Designing a nanobody against a RelE/ParE family toxin

The surface this nanobody covers on its target, a bacterial type II toxin-antitoxin toxin of the RelE/ParE family, consists of an exposed strand near the N-terminus, the helices that follow it and their connecting loops. All structures and outcomes here are computed, and none rests on a binding measurement.

Target: MWRVVDHPDAAVEYRRLDAREAVAVDNAIAKLALLGPSLPYPHSSAVRSAEKLRELRPRGGRSITRALYRQFGEVFVVGAYGPEAQHDRKGFAKACRDAELRLNQIEE

Starting nanobody: QVQLVESGGGLVQPGGSLRLSCAASGIIGVILNMGWYRQAPGKQRELVARSLSPSDLEYADSVKGRFTISRDNDKSTVYLQMNSLKPEDTAVYYCNIRNLDYRIGLVVHSWGQGTQVTVSS

A model of the two together, with the target as the first chain:
Amino acid sequence: MWRVVDHPDAAVEYRRLDAREAVAVDNAIAKLALLGPSLPYPHSSAVRSAEKLRELRPRGGRSITRALYRQFGEVFVVGAYGPEAQHDRKGFAKACRDAELRLNQIEE
Amino acid sequence: QVQLVESGGGLVQPGGSLRLSCAASGIIGVILNMGWYRQAPGKQRELVARSLSPSDLEYADSVKGRFTISRDNDKSTVYLQMNSLKPEDTAVYYCNIRNLDYRIGLVVHSWGQGTQVTVSS
């Protein structure tokens, strides 16, 4: 089983999610913890504009929320929570930039 | 290591009451939020109640007025008081805690193994 943790700033964003979205995220994190790097589409996908950043897709992508994460050895760190791109293109782009900034500060 | 142990589940008749406990051990740092979730057979896990802070509590619509989340001030123990139980409350109940671990500067997610609640006449 893989460990999944949040960057502190991502945890603030998680707390702002309504209950339905938070549960969807928790279920998606449970799948990531079970399958790790083997978690397939539609539950996870690479982020086109960011090397080594992946988006976790709650409810197989039907959720309006995404968790942006990166693998560090045997641990996954969520760097940001934000909206899915079709719902809010600018919000998704911001979440990806925030995740990269935060995750690049973490040493392996 | 954080360990969460739920207890207090069981079989009750409709209209009855149960009190669930979630005892946490091994927490390093600050608890950011805690909650109770449930999962009935064939259904997705759903939120029952969560505490985002001492004054910021959230309940599922289906349990408002019947269930109360609380915390022992001296212990890392979370409670769920369940009154006026209905057959649709039948599920496995899980507790969840997120804590900021000061040693690694990251937020750790912890789940218990669950306790069964069955409401049947």

Numbering is sequential along each chain, not an antibody scheme. Mutations are always in the binder, and each variant is compared with the running best, initially the starting nanobody.

R98S/L100V is predicted to diminish binding sharply. In CDR3, Arg98 forms salt bridges with target Asp6 and Asp26 and rests against target Tyr14, while Leu100 grazes target Pro8. Both replacements are smaller and serine is uncharged, but the variant cannot be placed reliably, so the cause is uncertain.

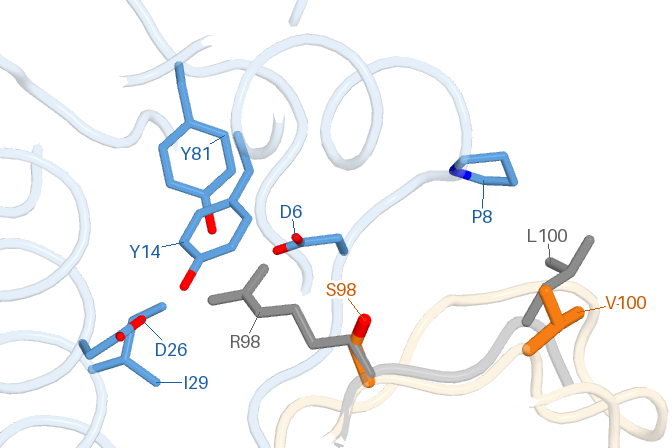
R98S/L100V near target Asp6, Pro8, Tyr14 and Asp26, with old side chains gray, new ones orange and target residues blue. Only one of the repeated predictions is pictured each time, with dashes for its possible hydrogen bonds; the text follows the consensus of the predictions, so the two can differ.

S53N/V107D is expected to be a far weaker binder, with no dependable pose. Ser53 in CDR2 only brushes target Arg15, whereas Val107 in CDR3 pairs backbones with target Asp6 and nestles against it and Ala11. A carboxylate beside Asp6 plausibly causes repulsion.

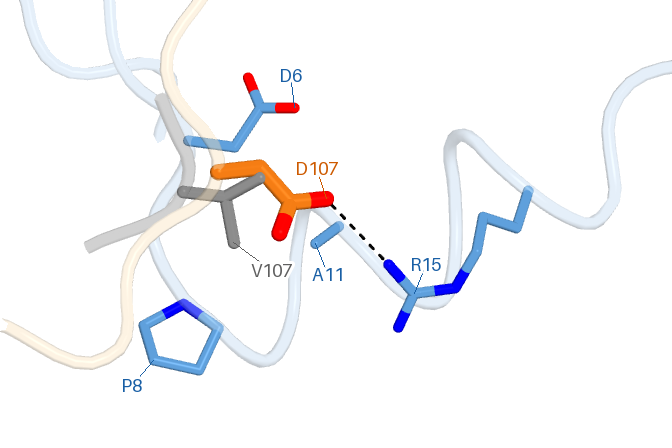
V107D with target Asp6, Pro8 and Ala11.

With S53Q/L106M, predicted binding is weaker. In CDR3, Met106 keeps leucine's contacts with target Val5 and Val77 and also reaches target Asp6, His7 and Ile106. Gln53 finds no lasting partner, and its neighbor Leu52 loses a backbone hydrogen bond to target Arg15. That may outweigh the gains, which include a salt bridge from Arg50 to target Asp26.

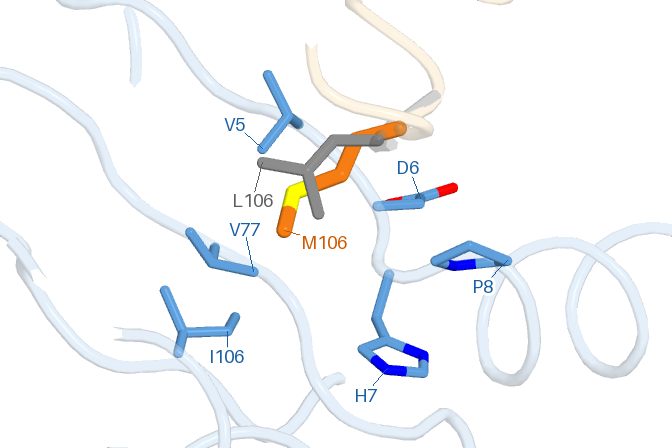
L106M with target Val5, His7, Val77 and Ile106.

R98L/H109K is expected to reduce affinity greatly. Leu98 still meets target Tyr14 but cannot form salt bridges. In CDR3, Lys109 makes its own with target Asp6, yet gives up histidine's contacts with target Val4 and Val5. Framework Tyr37 also loses its hydrogen bond to target Asp26, so restoring a charge pair apparently does not compensate.

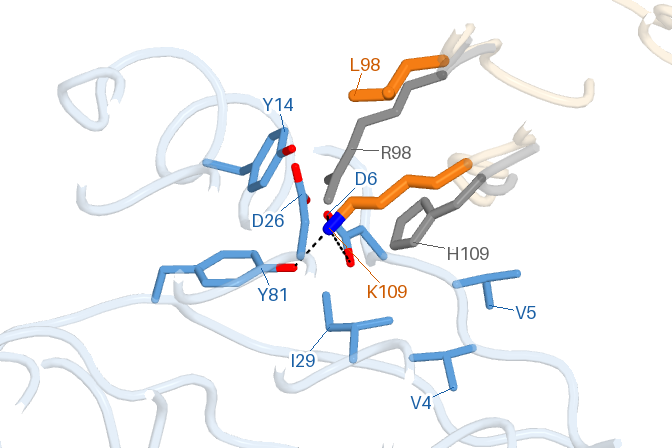
R98L/H109K with target Val4, Val5, Asp6, Tyr14 and Asp26.

D56R/V108T is predicted to boost binding and becomes the running best. Asp56 in CDR2 has no consistent partner, but the longer arginine hydrogen-bonds to the backbone of target Arg15, and Asn33 in CDR1 settles against that same residue. Thr108 in CDR3, like valine, only skims target Val5. The contacts point toward Arg56, though neither mutation is tested alone.

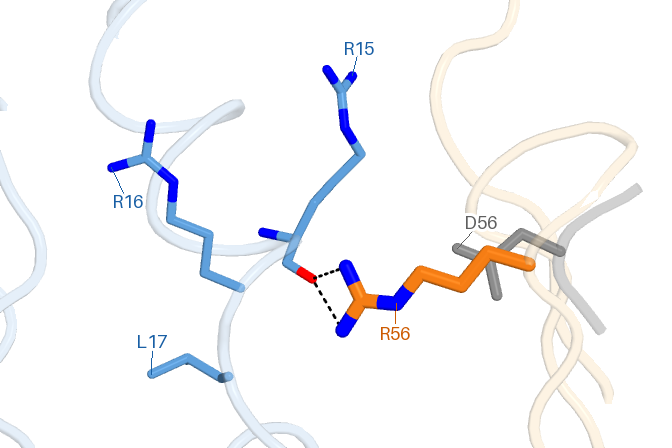
D56R with target Arg15, Arg16 and Leu17.

Predicted binding is much reduced for R50G/L106Q, whose position on the target is uncertain. Glycine removes the CDR2 side chain that hydrogen-bonds to the backbone of target Leu17, and glutamine offers a polar amide to the greasy target Val5 and Val77. Either could be costly.

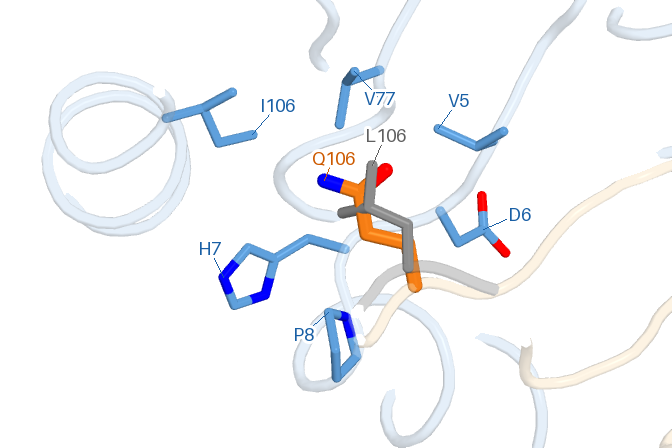
L106Q with target Val5, Val77 and Ile106.

N33D/L52D is expected to be a much weaker binder. Both original residues lie against target Arg15, yet neither aspartate forms a salt bridge with it. Asp52 stays in contact, Asp33 pulls back, and Arg50 loses its bond to target Leu17. Burying carboxylates without charge pairing is probably expensive.

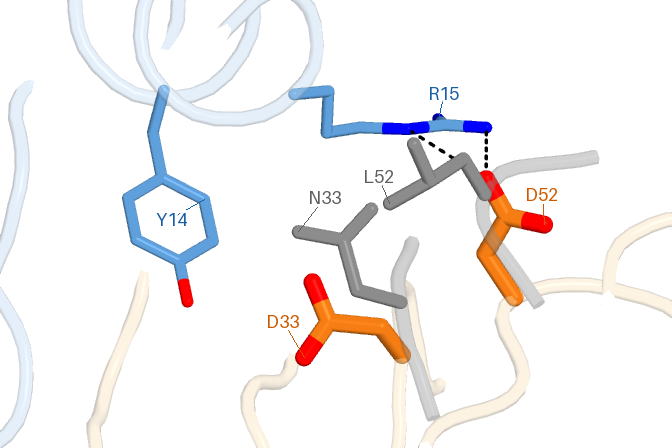
N33D/L52D with target Tyr14 and Arg15.

N33T/L52F is predicted to diminish binding. Phe52 holds on to target Arg15 and adds a backbone hydrogen bond, but Thr33 hardly reaches it. Arg56 ends up near that arginine's like charge, and Arg50 again lets go of target Leu17, suggesting that CDR2 sits less comfortably.

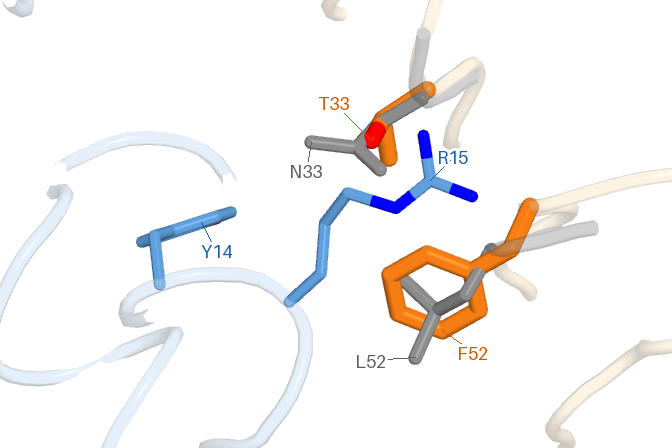
N33T/L52F with target Tyr14 and Arg15.

For R56L/V107A, predicted binding is far weaker, and no trustworthy pose emerges. Leucine's side chain cannot replace the hydrogen bond from Arg56 to target Arg15, and alanine offers less surface than valine to target Asp6 and Ala11.

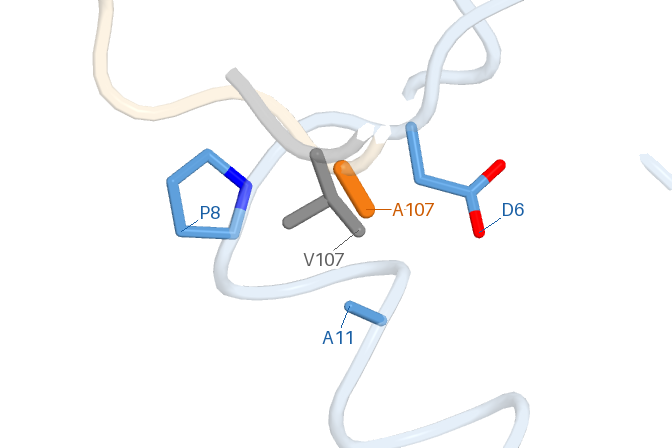
V107A with target Asp6, Pro8 and Ala11.

L52D/T108W is expected to reduce affinity severely. It trades the leucine lying along target Arg15 for a charge and puts a bulky ring where threonine just brushes target Val5. The complex is too uncertain to show which matters more.

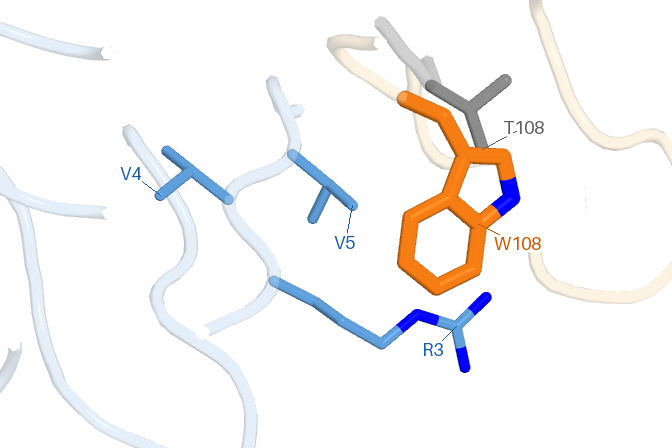
T108W with target Arg3, Val4 and Val5.

Predicted binding is reduced with L32Q/R98L. Gln32 in CDR1 stays as peripheral to target Ala11 and Arg15 as leucine. Leu98 keeps target Tyr14 but loses the salt bridges and a hydrogen bond to target Tyr81, while His109 shifts from target Val5 toward Tyr14. Those polar losses, with little in return, may explain the result.

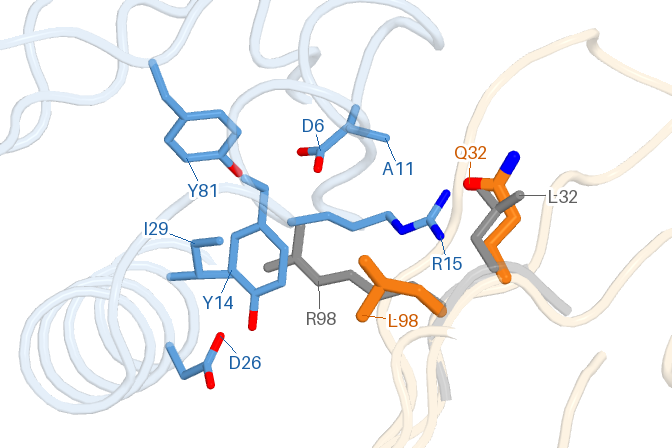
L32Q/R98L with target Asp6, Tyr14, Arg15, Asp26 and Tyr81.

N33L/T108K is predicted to diminish binding substantially. Leu33 adds target Tyr14 to asparagine's contact with Arg15, and Lys108 remains at the fringe of target Val5. These contacts do not explain the drop.

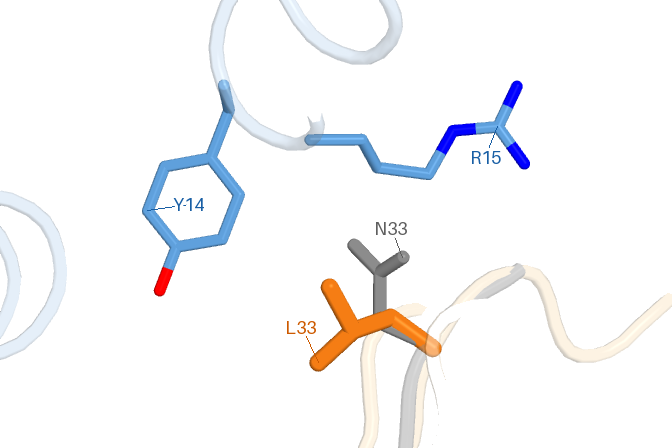
N33L with target Tyr14 and Arg15.

N33L/L106M is expected to enhance affinity and is carried forward. Leu33 now leans on the ring of target Tyr14 instead of Arg15, and flexible Met106 extends beyond target Val5 and Val77 to Ile106. Both put nonpolar side chains on nonpolar surfaces. Since each also appears in a weaker variant, either their earlier partners are harmful or these two work best together.

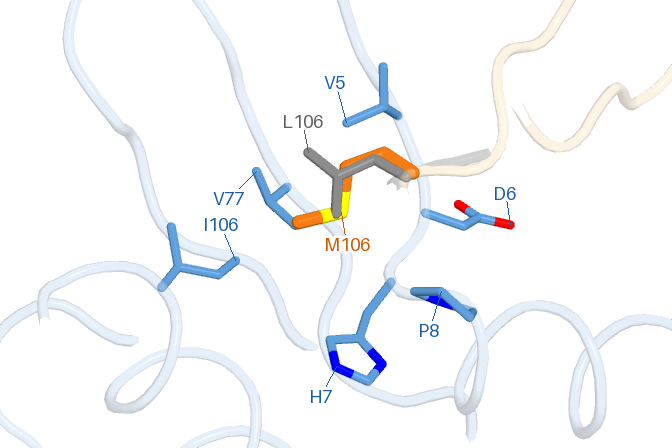
L106M with target Val5, Val77 and Ile106.

With R98H/L100Y, predicted binding is improved, making this the running best. His98 keeps target Tyr14 without arginine's salt bridges, and Tyr100 turns a glancing touch on target Pro8 into firm contact. His109 loses target Val4, Val5 and Ile29. Aromatic rings suit proline, which may offset these losses; the salt bridges appear dispensable in this setting.

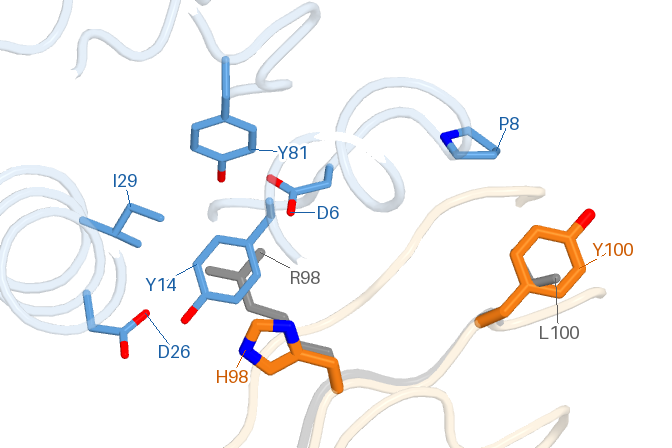
R98H/L100Y with target Asp6, Pro8, Tyr14 and Asp26.

Y100W/V107I is expected to be a considerably weaker binder. Trp100 still covers target Pro8, and Ile107 now touches it too while retaining target Asp6 and Ala11. Framework contacts appear, but Arg50 loses target Leu17. The extra bulk may nudge the nanobody out of position.

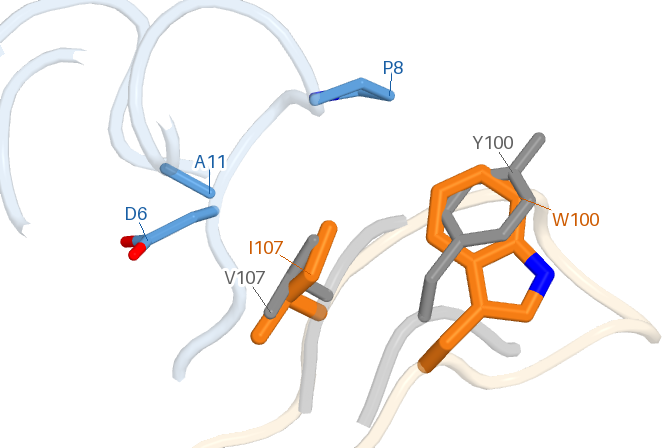
Y100W/V107I with target Asp6, Pro8 and Ala11.

R50L/Y100E is predicted to diminish binding markedly. Leu50 only skirts the target helix from Ala19 to Asp26, and Glu100 leaves target Pro8. Arg56 takes over the hydrogen bond to target Leu17, apparently too little to make up for these changes.

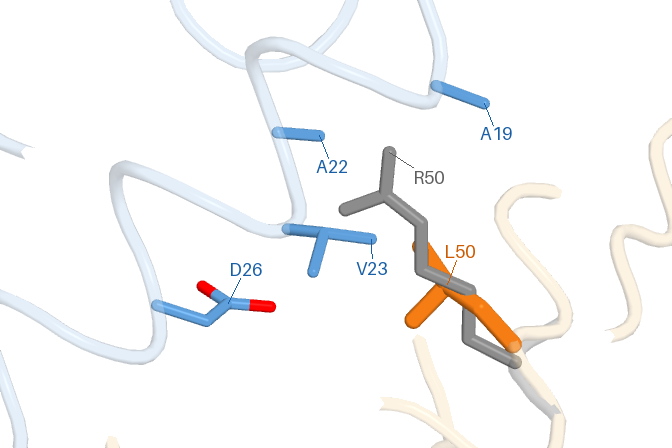
R50L with target Ala19, Ala22, Val23 and Asp26, the old binder laid onto the new pose.

Predicted binding is weaker for E58V/G105V. Position 58 in CDR2 and position 105 in CDR3 remain marginal, near target Ala19 and Pro8 respectively. Arg50 loses its bond to target Leu17, perhaps an indirect effect of putting branched side chains in these loops.

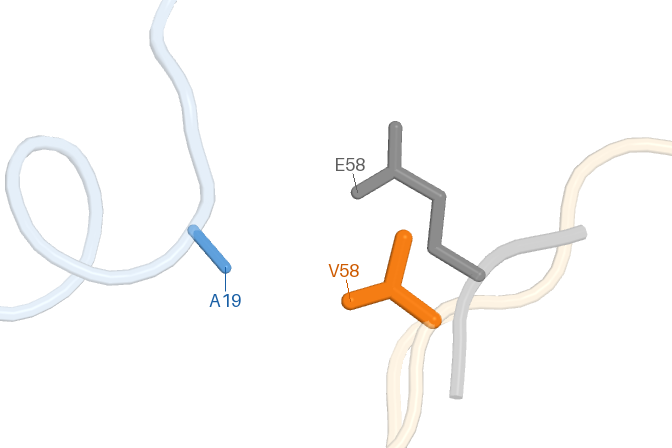
E58V with target Ala19.

L32P/R50S is expected to reduce affinity heavily. Leu32 now rests on target Arg15, and proline largely withdraws from it. Ser50 makes no stable contact, presumably being too short to reach the backbone of target Leu17.

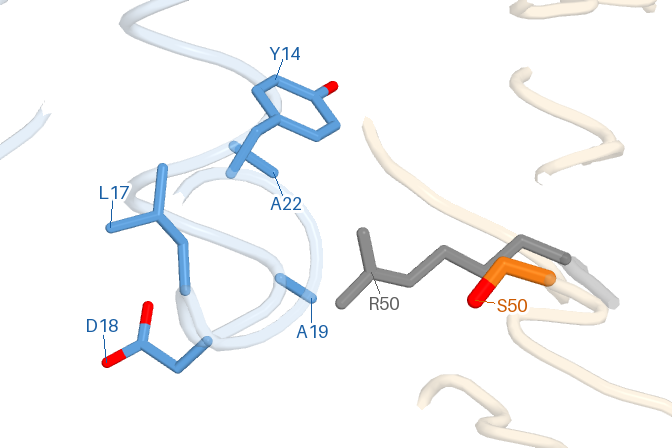
R50S with target Tyr14, Leu17 and Ala19.

The best design overall carries N33L/D56R/R98H/L100Y/L106M/V108T. It is expected to be a much stronger binder than the start, and its interface is modelled with confidence.

Final nanobody: QVQLVESGGGLVQPGGSLRLSCAASGIIGVILLMGWYRQAPGKQRELVARSLSPSRLEYADSVKGRFTISRDNDKSTVYLQMNSLKPEDTAVYYCNIHNYDYRIGMVTHSWGQGTQVTVSS

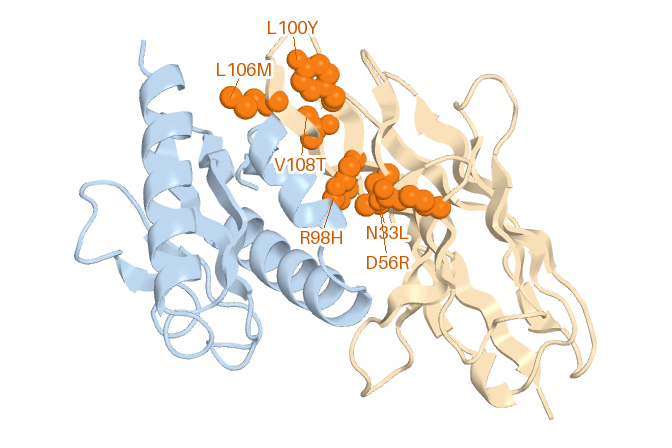
The final complex, with the target pale blue, the binder pale orange and side chains that differ from the start as orange spheres.

The predictions favor a largely nonpolar interface secured by hydrogen bonds, though paired mutations leave individual credit uncertain. In CDR3, that means Val107 pairing backbones with target Asp6, His109 hydrogen-bonding to the same aspartate, a long hydrophobic Met106 over target Val5, Val77 and Ile106, and an aromatic Tyr100 on target Pro8. Leu33 and His98 cover target Tyr14, Leu32 and Leu52 flank target Arg15, and framework Tyr37, Leu47 and Trp111 rest on the helix bearing target Ala19, Val23 and Asp26.

They also favor the long hydrogen-bond donor Arg50 reaching the backbone of target Leu17, since every variant replacing it is predicted to be much weaker. Arg56 arrives with a predicted gain but is not among the final design's main contacts. The changes to avoid, on this evidence, are acidic residues at binder positions 33, 52, 100 and 107, a polar residue at 106, resizing Val107, and large side chains at 108.